# Fitting a minibinder to an Endozoicomonas stress tolerance protein

A glutamate on a strand, one of several acidic residues at the site, is the landmark of this target, a NirD/YgiW/YdeI family stress tolerance protein from an unclassified Endozoicomonas. The sequence used may be one domain of it. Every structure and binding effect described here was predicted by computation, not measured.

Target: MKGLIFSGLCFLSLPAFSENDLPLPSPPASAEAHDYKKQSIEQVIDSGDDDELVRLSGQIIKKLRCSIYLFRDKTGEIQIQIKNDDIPKKGLLFRSPTIIKGEVTKDPNKPIVVEADKILYVF

Starting binder, a 63-residue helical minibinder: SEEEKKAYLYYLHDRYLYLKERSDDDDEAWEEARYVKRVRAEFLRENFGITNEDFMKWYQANQ

Co-folded model of the target and the binder:
């Protein structure tokens, strides 16, 4: 920007910031359309890219807060986000061998999170 | 135009932040935040040749 212009547009003149005005370019490219790359938690933290599709192998340790869980492998710990509607009524299996397929989110000033598309328990 | 592209980009960013803030408690906000992030990623690639991560770093540095 355009700092002054953005400031003026943002507050005074753009009620069109409503969630209903989003243009529709194409349907979401969901994770089922792509391969998940096998990675360790350390690899995701140290060298992983934002939006990268990853396959993690480890265990869910505990719930940290709504939708957010701590996931652990041999190399470290990372937060995963699991959609509340995807939680079975009987709950998640904690400390059980688990594969997480999801998307890496690296937002500034926030912990790295893997947003889970699929949770697979290893029996 | 360049100004229109920047305005749309900031709209997508503001929308993403709004939804992301609510996404822990609201599955619909979470799904929409992911959708908006993908729309932004495509728009950034097509119009500016950069990634979401590049944009977020630039935006934070220019606050």
């Amino acid at each position: 920007m355009k700092g002054l212009i953005f400031s003026g547009l943002c507050f005074l003149s753009l009620p069109a910031f409503s969630e209903n005005d989003l243009p529709l370019p194409s349907p979401p490219a969901s994770a089922e359309a792509h391969d998940y790359k096998k990675q360790s938690i350390e690899q995701v933290i140290d060298s992983g890219d934002d939006d990268e599709l990853v396959r993690l192998s480890g265990q869910i340790i505990k719930k940290l807060r709504c939708s957010i869980y701590l996931f652990r492998d041999k190399t470290g710990e990372i937060q995963i986000q699991i959609k509340n509607d995807d939680i079975p009524k009987k709950g998640l299996l904690f400390r059980s061998p688990t594969i997480i397929k999801g998307e890496v989110t690296k937002d500034p000033n926030k912990p790295i999170v893997v947003e889970a598309d699929k949770i697979l328990y290893v029996f | 135009s360049e100004e229109e592209k920047k305005a749309y980009l900031y709209y997508l960013h503001d929308r993403y932040l709004y939804l992301k803030e609510r996404s822990d408690d609201d599955d619909e906000a979470w799904e929409e935040a992911r959708y908006v992030k993908r729309v932004r990623a495509e728009f950034l690639r097509e119009n500016f040749g950069i990634t979401n991560e590049d944009f977020m770093k630039w935006y934070q540095a220019n606050q």

The binder's helix 1 reached the target's R65, S67 and Q81. Helix 2 met that glutamate, E103, and the proline-rich loop from L24 to P28, while helix 3 lay against D50, D51 and P108. Each step edited the best design so far, called the template.

## 1. D24Y

D24Y left the binder's predicted hold on the target tighter than at the start. The aspartate, in helix 1, had formed a salt bridge with the target's R65. Tyrosine gave that up, kept a backbone hydrogen bond to S67, added one to N84, and packed on I68 and Q81. The binder's K20 and S23 also gained hydrogen bonds to Q81, while its W30 lost one. Covering this patch was probably worth more than the charge pair. This design became the template.

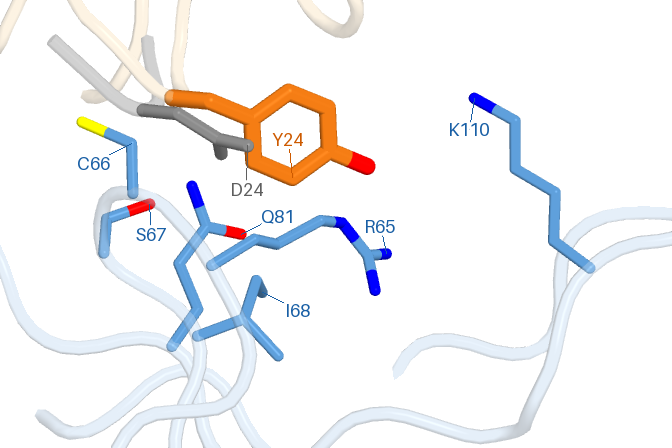
D24Y near the target's R65, S67, I68 and Q81, with the old side chain gray, the new one orange and target residues blue. Each close-up shows one of several predicted models, with close polar atoms joined by dashes; a bond that most other predictions lack is treated as absent in the text.

## 2. Y35W

Once Y35W was introduced, the binder was predicted to be neither appreciably tighter nor weaker. In helix 2, tyrosine had packed on the target's L24, S26, P27 and P28 and hydrogen-bonded to the loop's backbone. Tryptophan packed on P25, S26 and P27 without those bonds. Aromatic faces stack well on prolines, which may explain why either ring served. The template was unchanged.

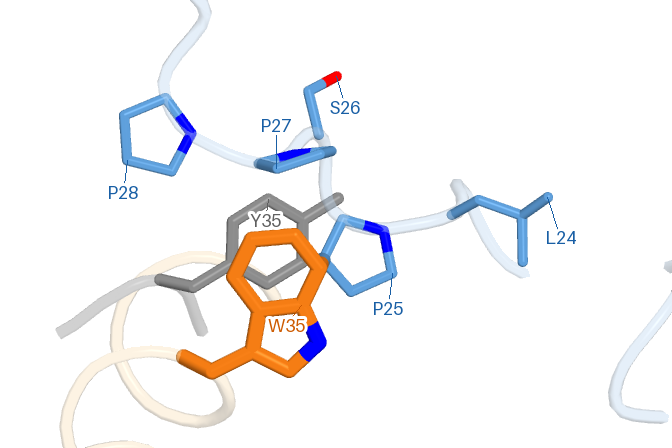
Y35W beside the target's loop from L24 to P28.

## 3. Y24W

With Y24W, what we saw was far looser predicted binding. Tryptophan still packed on the target's I68 and reached R65, but lost the packing on Q81 and the backbone bond to N84. The larger ring may have fitted this patch poorly, so tyrosine stayed.

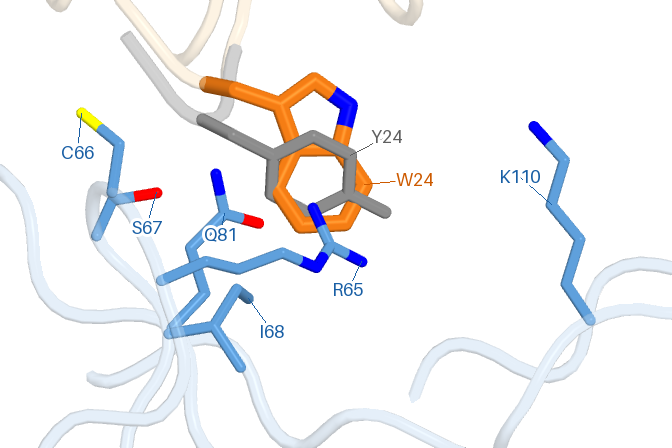
Y24W near the target's R65, I68 and Q81.

## 4. W30N and Y35W

For W30N with Y35W, the computed verdict was favorable. The binder's W30, in helix 2, had packed on the target's Q81, K83 and E115, which asparagine hardly reached. W35 packed on P25 to P27 and now hydrogen-bonded to the backbone of P25. Elsewhere, the binder's V39 gained packing on L24, and its R34 lost a salt bridge with E115.

Y35W alone had been neutral, so the gain seemed to need W30N, by itself or in combination. Removing a bulky ring from a polar patch may have let the helix settle differently. Both edits entered the template.

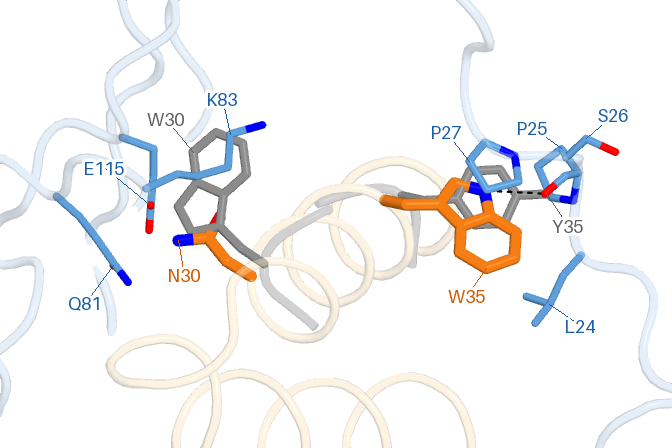
W30N and Y35W with the target's Q81, K83, E115 and L24 to P27.

## 5. R34K and V39F

R34K with V39F left the modelled hold far looser than the template's, with no reliable bound pose. In helix 2, R34 had formed salt bridges with the target's E103 and D117, and V39 had packed on L24 and P25. Lysine spans separate acids less readily than arginine, and phenylalanine may have crowded the loop. Either could have been responsible, and neither was kept.

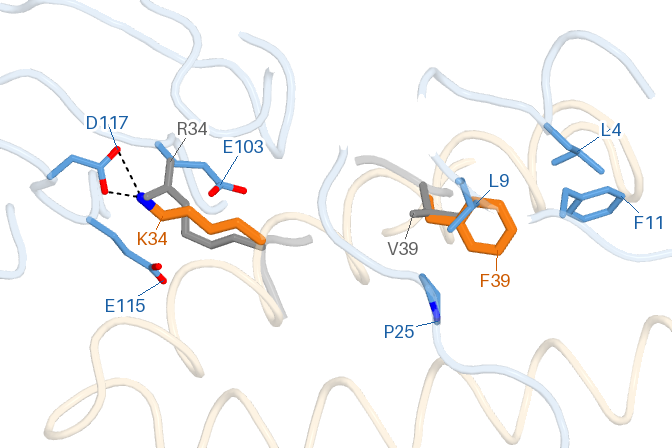
R34K and V39F near the target's E103, E115, D117 and P25.

## 6. Y16L and E53F

Once Y16L and E53F were introduced, the binder became a far weaker one in the prediction and could not be placed with confidence. Y16, in helix 1, had packed on and hydrogen-bonded to the target's D107, a bond that leucine's side chain cannot make. E53, in helix 3, had only grazed D50 and K106. The effects could not be separated, and both edits were dropped.

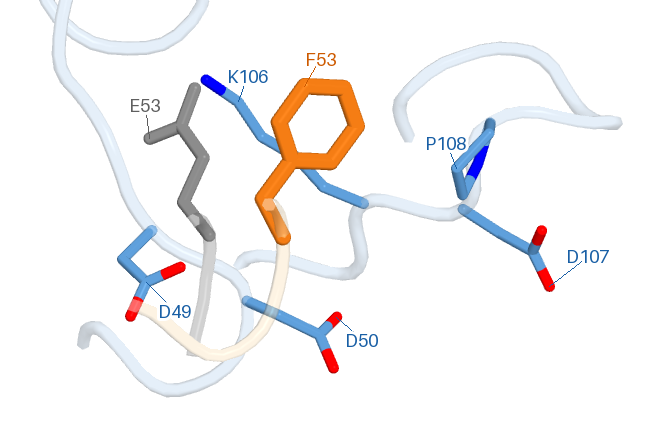
E53F near the target's D49, D50 and K106.

## 7. Y11F and Y24F

Introducing Y11F and Y24F gave much looser predicted binding and an uncertain pose. In helix 1, Y11 had packed on the target's L22, and Y24 on R65, I68 and Q81. Each edit removed only a hydroxyl, and neither hydroxyl had shown a hydrogen bond to the target, so the contacts did not explain the loss. Both tyrosines stayed.

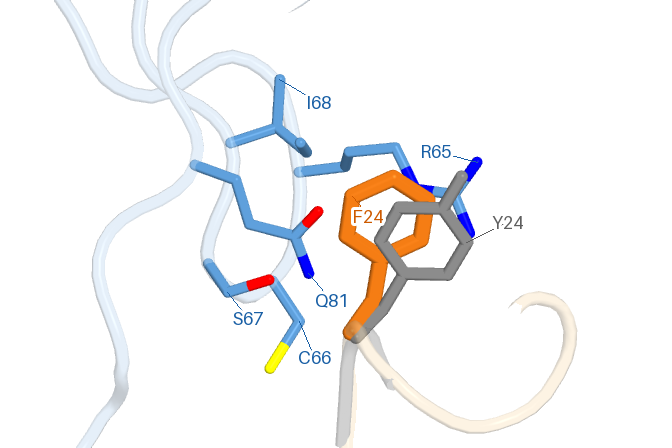
Y24F, laid onto the template's pose, near the target's R65, I68 and Q81.

## 8. K37D

Looking at K37D, the computed verdict was strongly unfavorable, and no dependable pose emerged. The lysine, in helix 2, had formed salt bridges with the target's D50 and D51. Aspartate presumably turned that attraction into repulsion. The template kept K37.

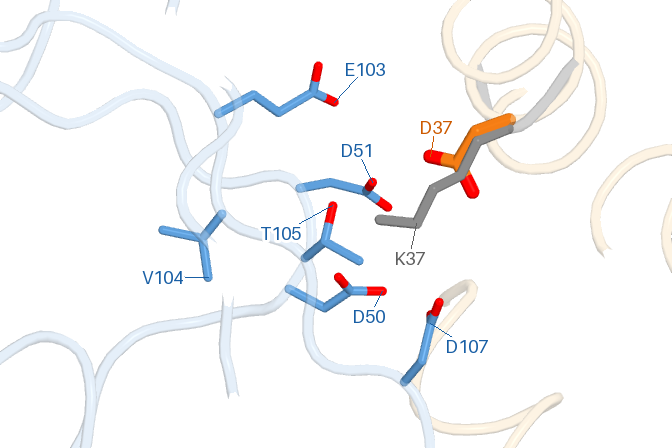
K37D, laid onto the template's pose, near the target's D50 and D51.

## 9. Y24M and W35I

Y24M with W35I left the predicted hold far looser and the binder's position in doubt. The pair removed the ring that lay on the target's I68 and Q81 and the ring that lay on its proline loop. Methionine and isoleucine are hydrophobic but offer no flat face, a plausible cost at either site. Neither was carried forward.

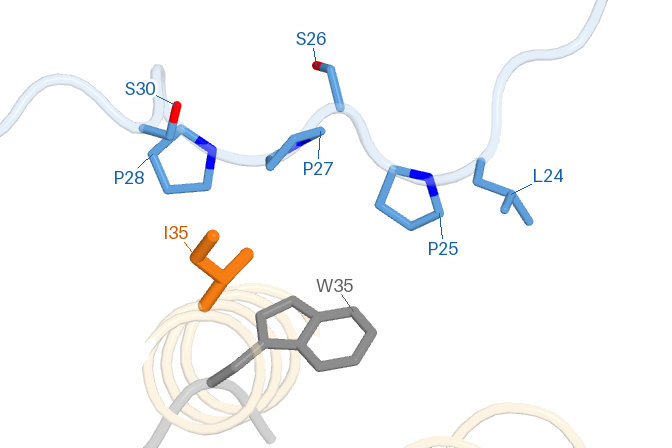
W35I beside the target's loop from L24 to P28.

## 10. Y24D and D27E

Once Y24D and D27E were introduced, the binder was modelled as far weaker, without a trustworthy pose. Y24D undid the gainful edit of step 1. D27, in helix 2, had hydrogen-bonded to the target's N84 and to the backbone of N84 and D85, despite the like charge of D85. Glutamate's extra carbon may have spoiled that geometry, though its share of the loss was unknown. The template stood.

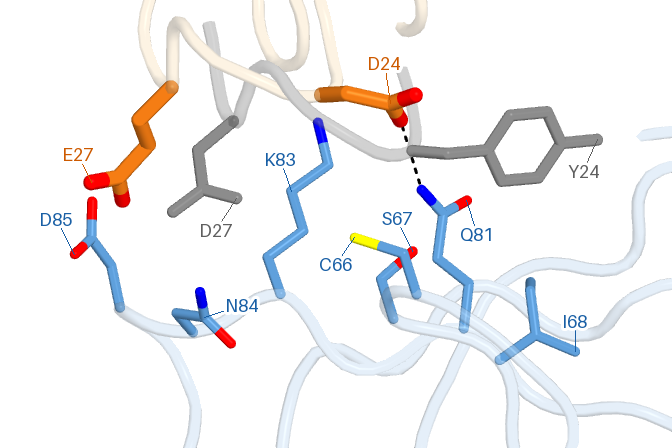
Y24D and D27E near the target's I68, Q81, K83, N84 and D85.

## 11. E53Y

With E53Y, we saw far looser predicted binding and no convincing placement. The glutamate had scarcely touched the target's D50 and K106, so lost contacts explained little. Together with step 6, the result suggested that an aromatic ring suited this position poorly. E53 stayed.

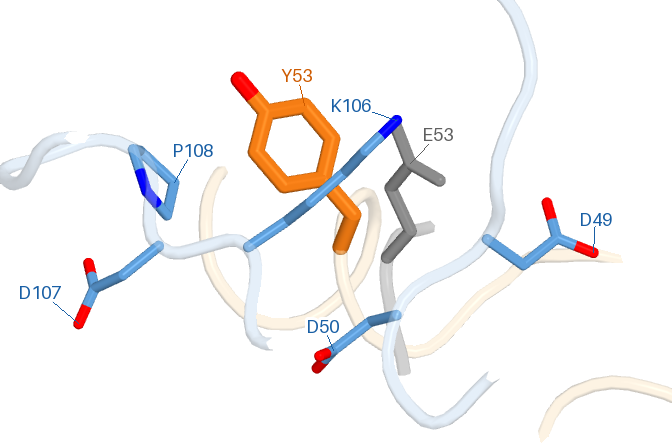
E53Y near the target's D49, D50 and K106.

## 12. N52D

For N52D, the modelled verdict was strongly unfavorable, and the pose was unresolved. The asparagine, in helix 3, had hydrogen-bonded to the target's D51. Aspartate has nearly the same shape but replaces the donor amide with a negative charge, which probably repelled D51. The edit was discarded.

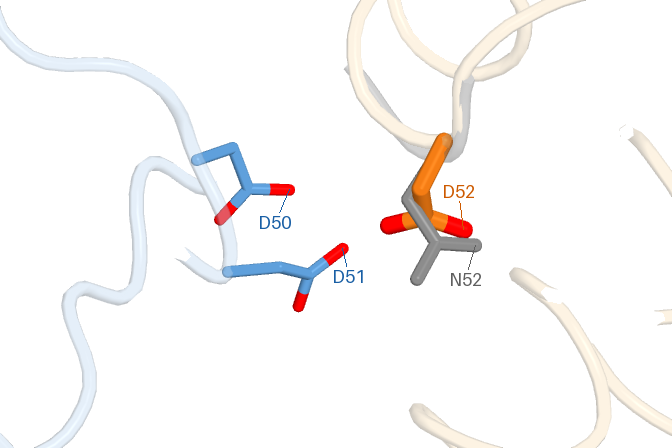
N52D, laid onto the template's pose, near the target's D50 and D51.

## 13. K37P and N52H

K37P with N52H left the computed hold far looser, with no well-defined complex. Proline removed the charge that had paired with the target's D50 and D51 and may have distorted helix 2. Histidine may not have reproduced the asparagine's bond to D51. Neither effect was isolated, and the template was retained.

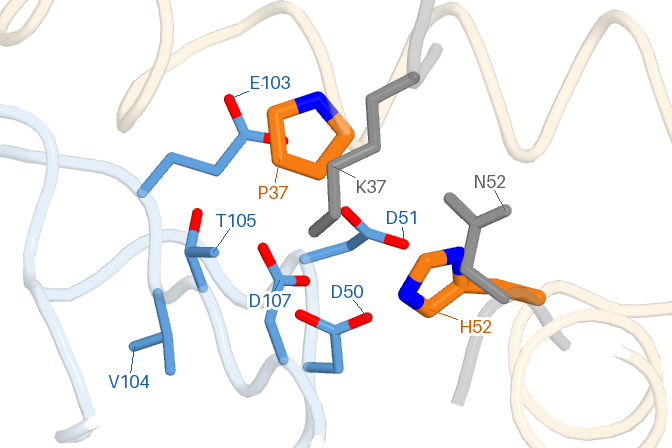
K37P and N52H, laid onto the template's pose, near the target's D50 and D51.

## 14. R15K and D25E

Once R15K and D25E were introduced, the binder became a tighter one in the model. Both original residues, in helix 1, had only brushed the target. K15 now packed on the target's L24, and E25 on C66. The binder's Y11 also gained packing on N20 and a hydrogen bond to the backbone of L22, while its Q60 lost a bond to N109. Closer packing along helix 1 probably helped, but neither edit could be credited alone. Both joined the template.

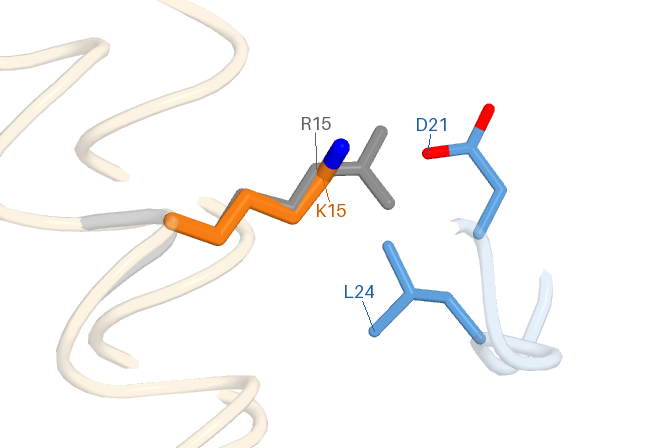
R15K near the target's D21 and L24.

## 15. K15I and V36I

Introducing K15I and V36I gave far looser predicted binding. Neither isoleucine kept a stable contact with the target, whereas K15 had packed on its L24 and V36, in helix 2, had grazed it. The binder's Y8 lost its contacts with L22 and P23, and Y11 its packing on N20. A new salt bridge from K37 to the target's D107 evidently did not compensate. Both edits were dropped.

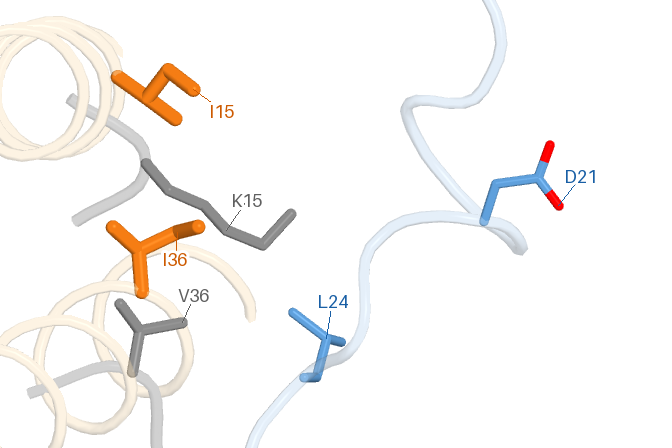
K15I and V36I near the target's D21 and L24.

## 16. K15H

Looking at K15H, the predicted verdict was strongly unfavorable. Histidine made only glancing contact with the target's L24. The binder's Y8 lost its packing on L22, and Y11 lost its contact with N20 and its bond to the backbone of L22. Lysine's slender, flexible chain may have seated this end of helix 1 better than arginine, isoleucine or histidine did. K15 stayed.

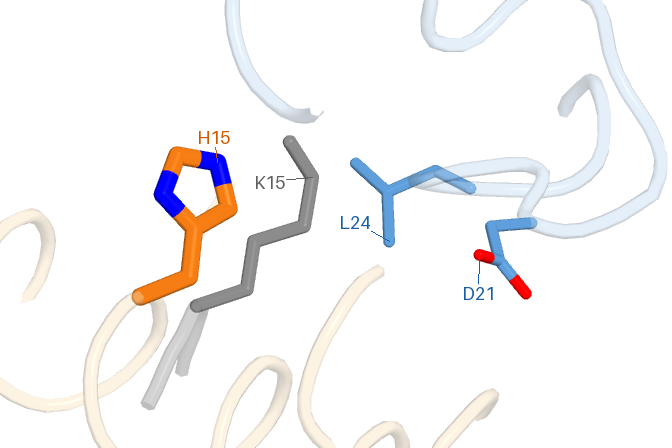
K15H near the target's D21 and L24.

## The resulting design

The best design came from step 14 and carried R15K, D24Y, D25E, W30N and Y35W. It was predicted to bind far better than the start, with a confidently modelled interface.

Final binder: SEEEKKAYLYYLHDKYLYLKERSYEDDEANEEARWVKRVRAEFLRENFGITNEDFMKWYQANQ

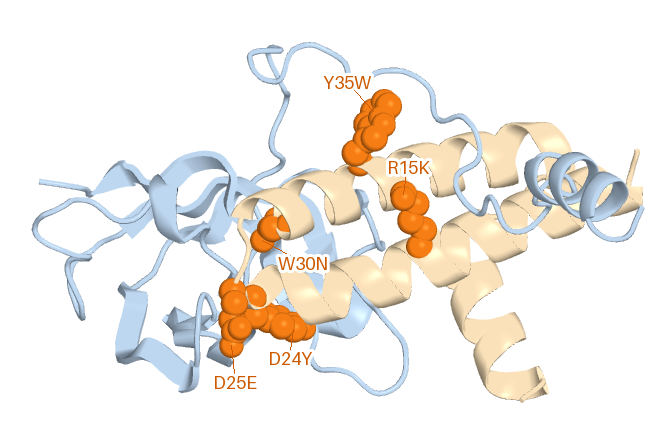
The final complex, with the target pale blue, the binder pale orange and the side chains that differ from the start as orange spheres.

## What the target wants

The predictions favored positive charges and hydrogen-bond donors opposite the target's acids: the binder's K37 and N52 at D50 and D51, R34 and R38 at E103, K20 at E115, and Y16 at D107. Only K37 and N52 among these were edited alone, and neither position tolerated aspartate.

Along the target's N20 to P28 loop, they favored packing from the binder's Y8, Y11 and V39, lysine at 15, and tyrosine or tryptophan at 35. On the patch formed by the target's I68 and Q81, they favored tyrosine at binder position 24. Nearby, the best design held asparagine at 30, glutamate at 25, and D27 bonded to the target's N84 and D85.

The single edits to avoid, by these predictions, were an acid at binder position 37 or 52, tryptophan at 24, histidine at 15 and tyrosine at 53. The other disfavored edits came in pairs, so each remained only a suspect.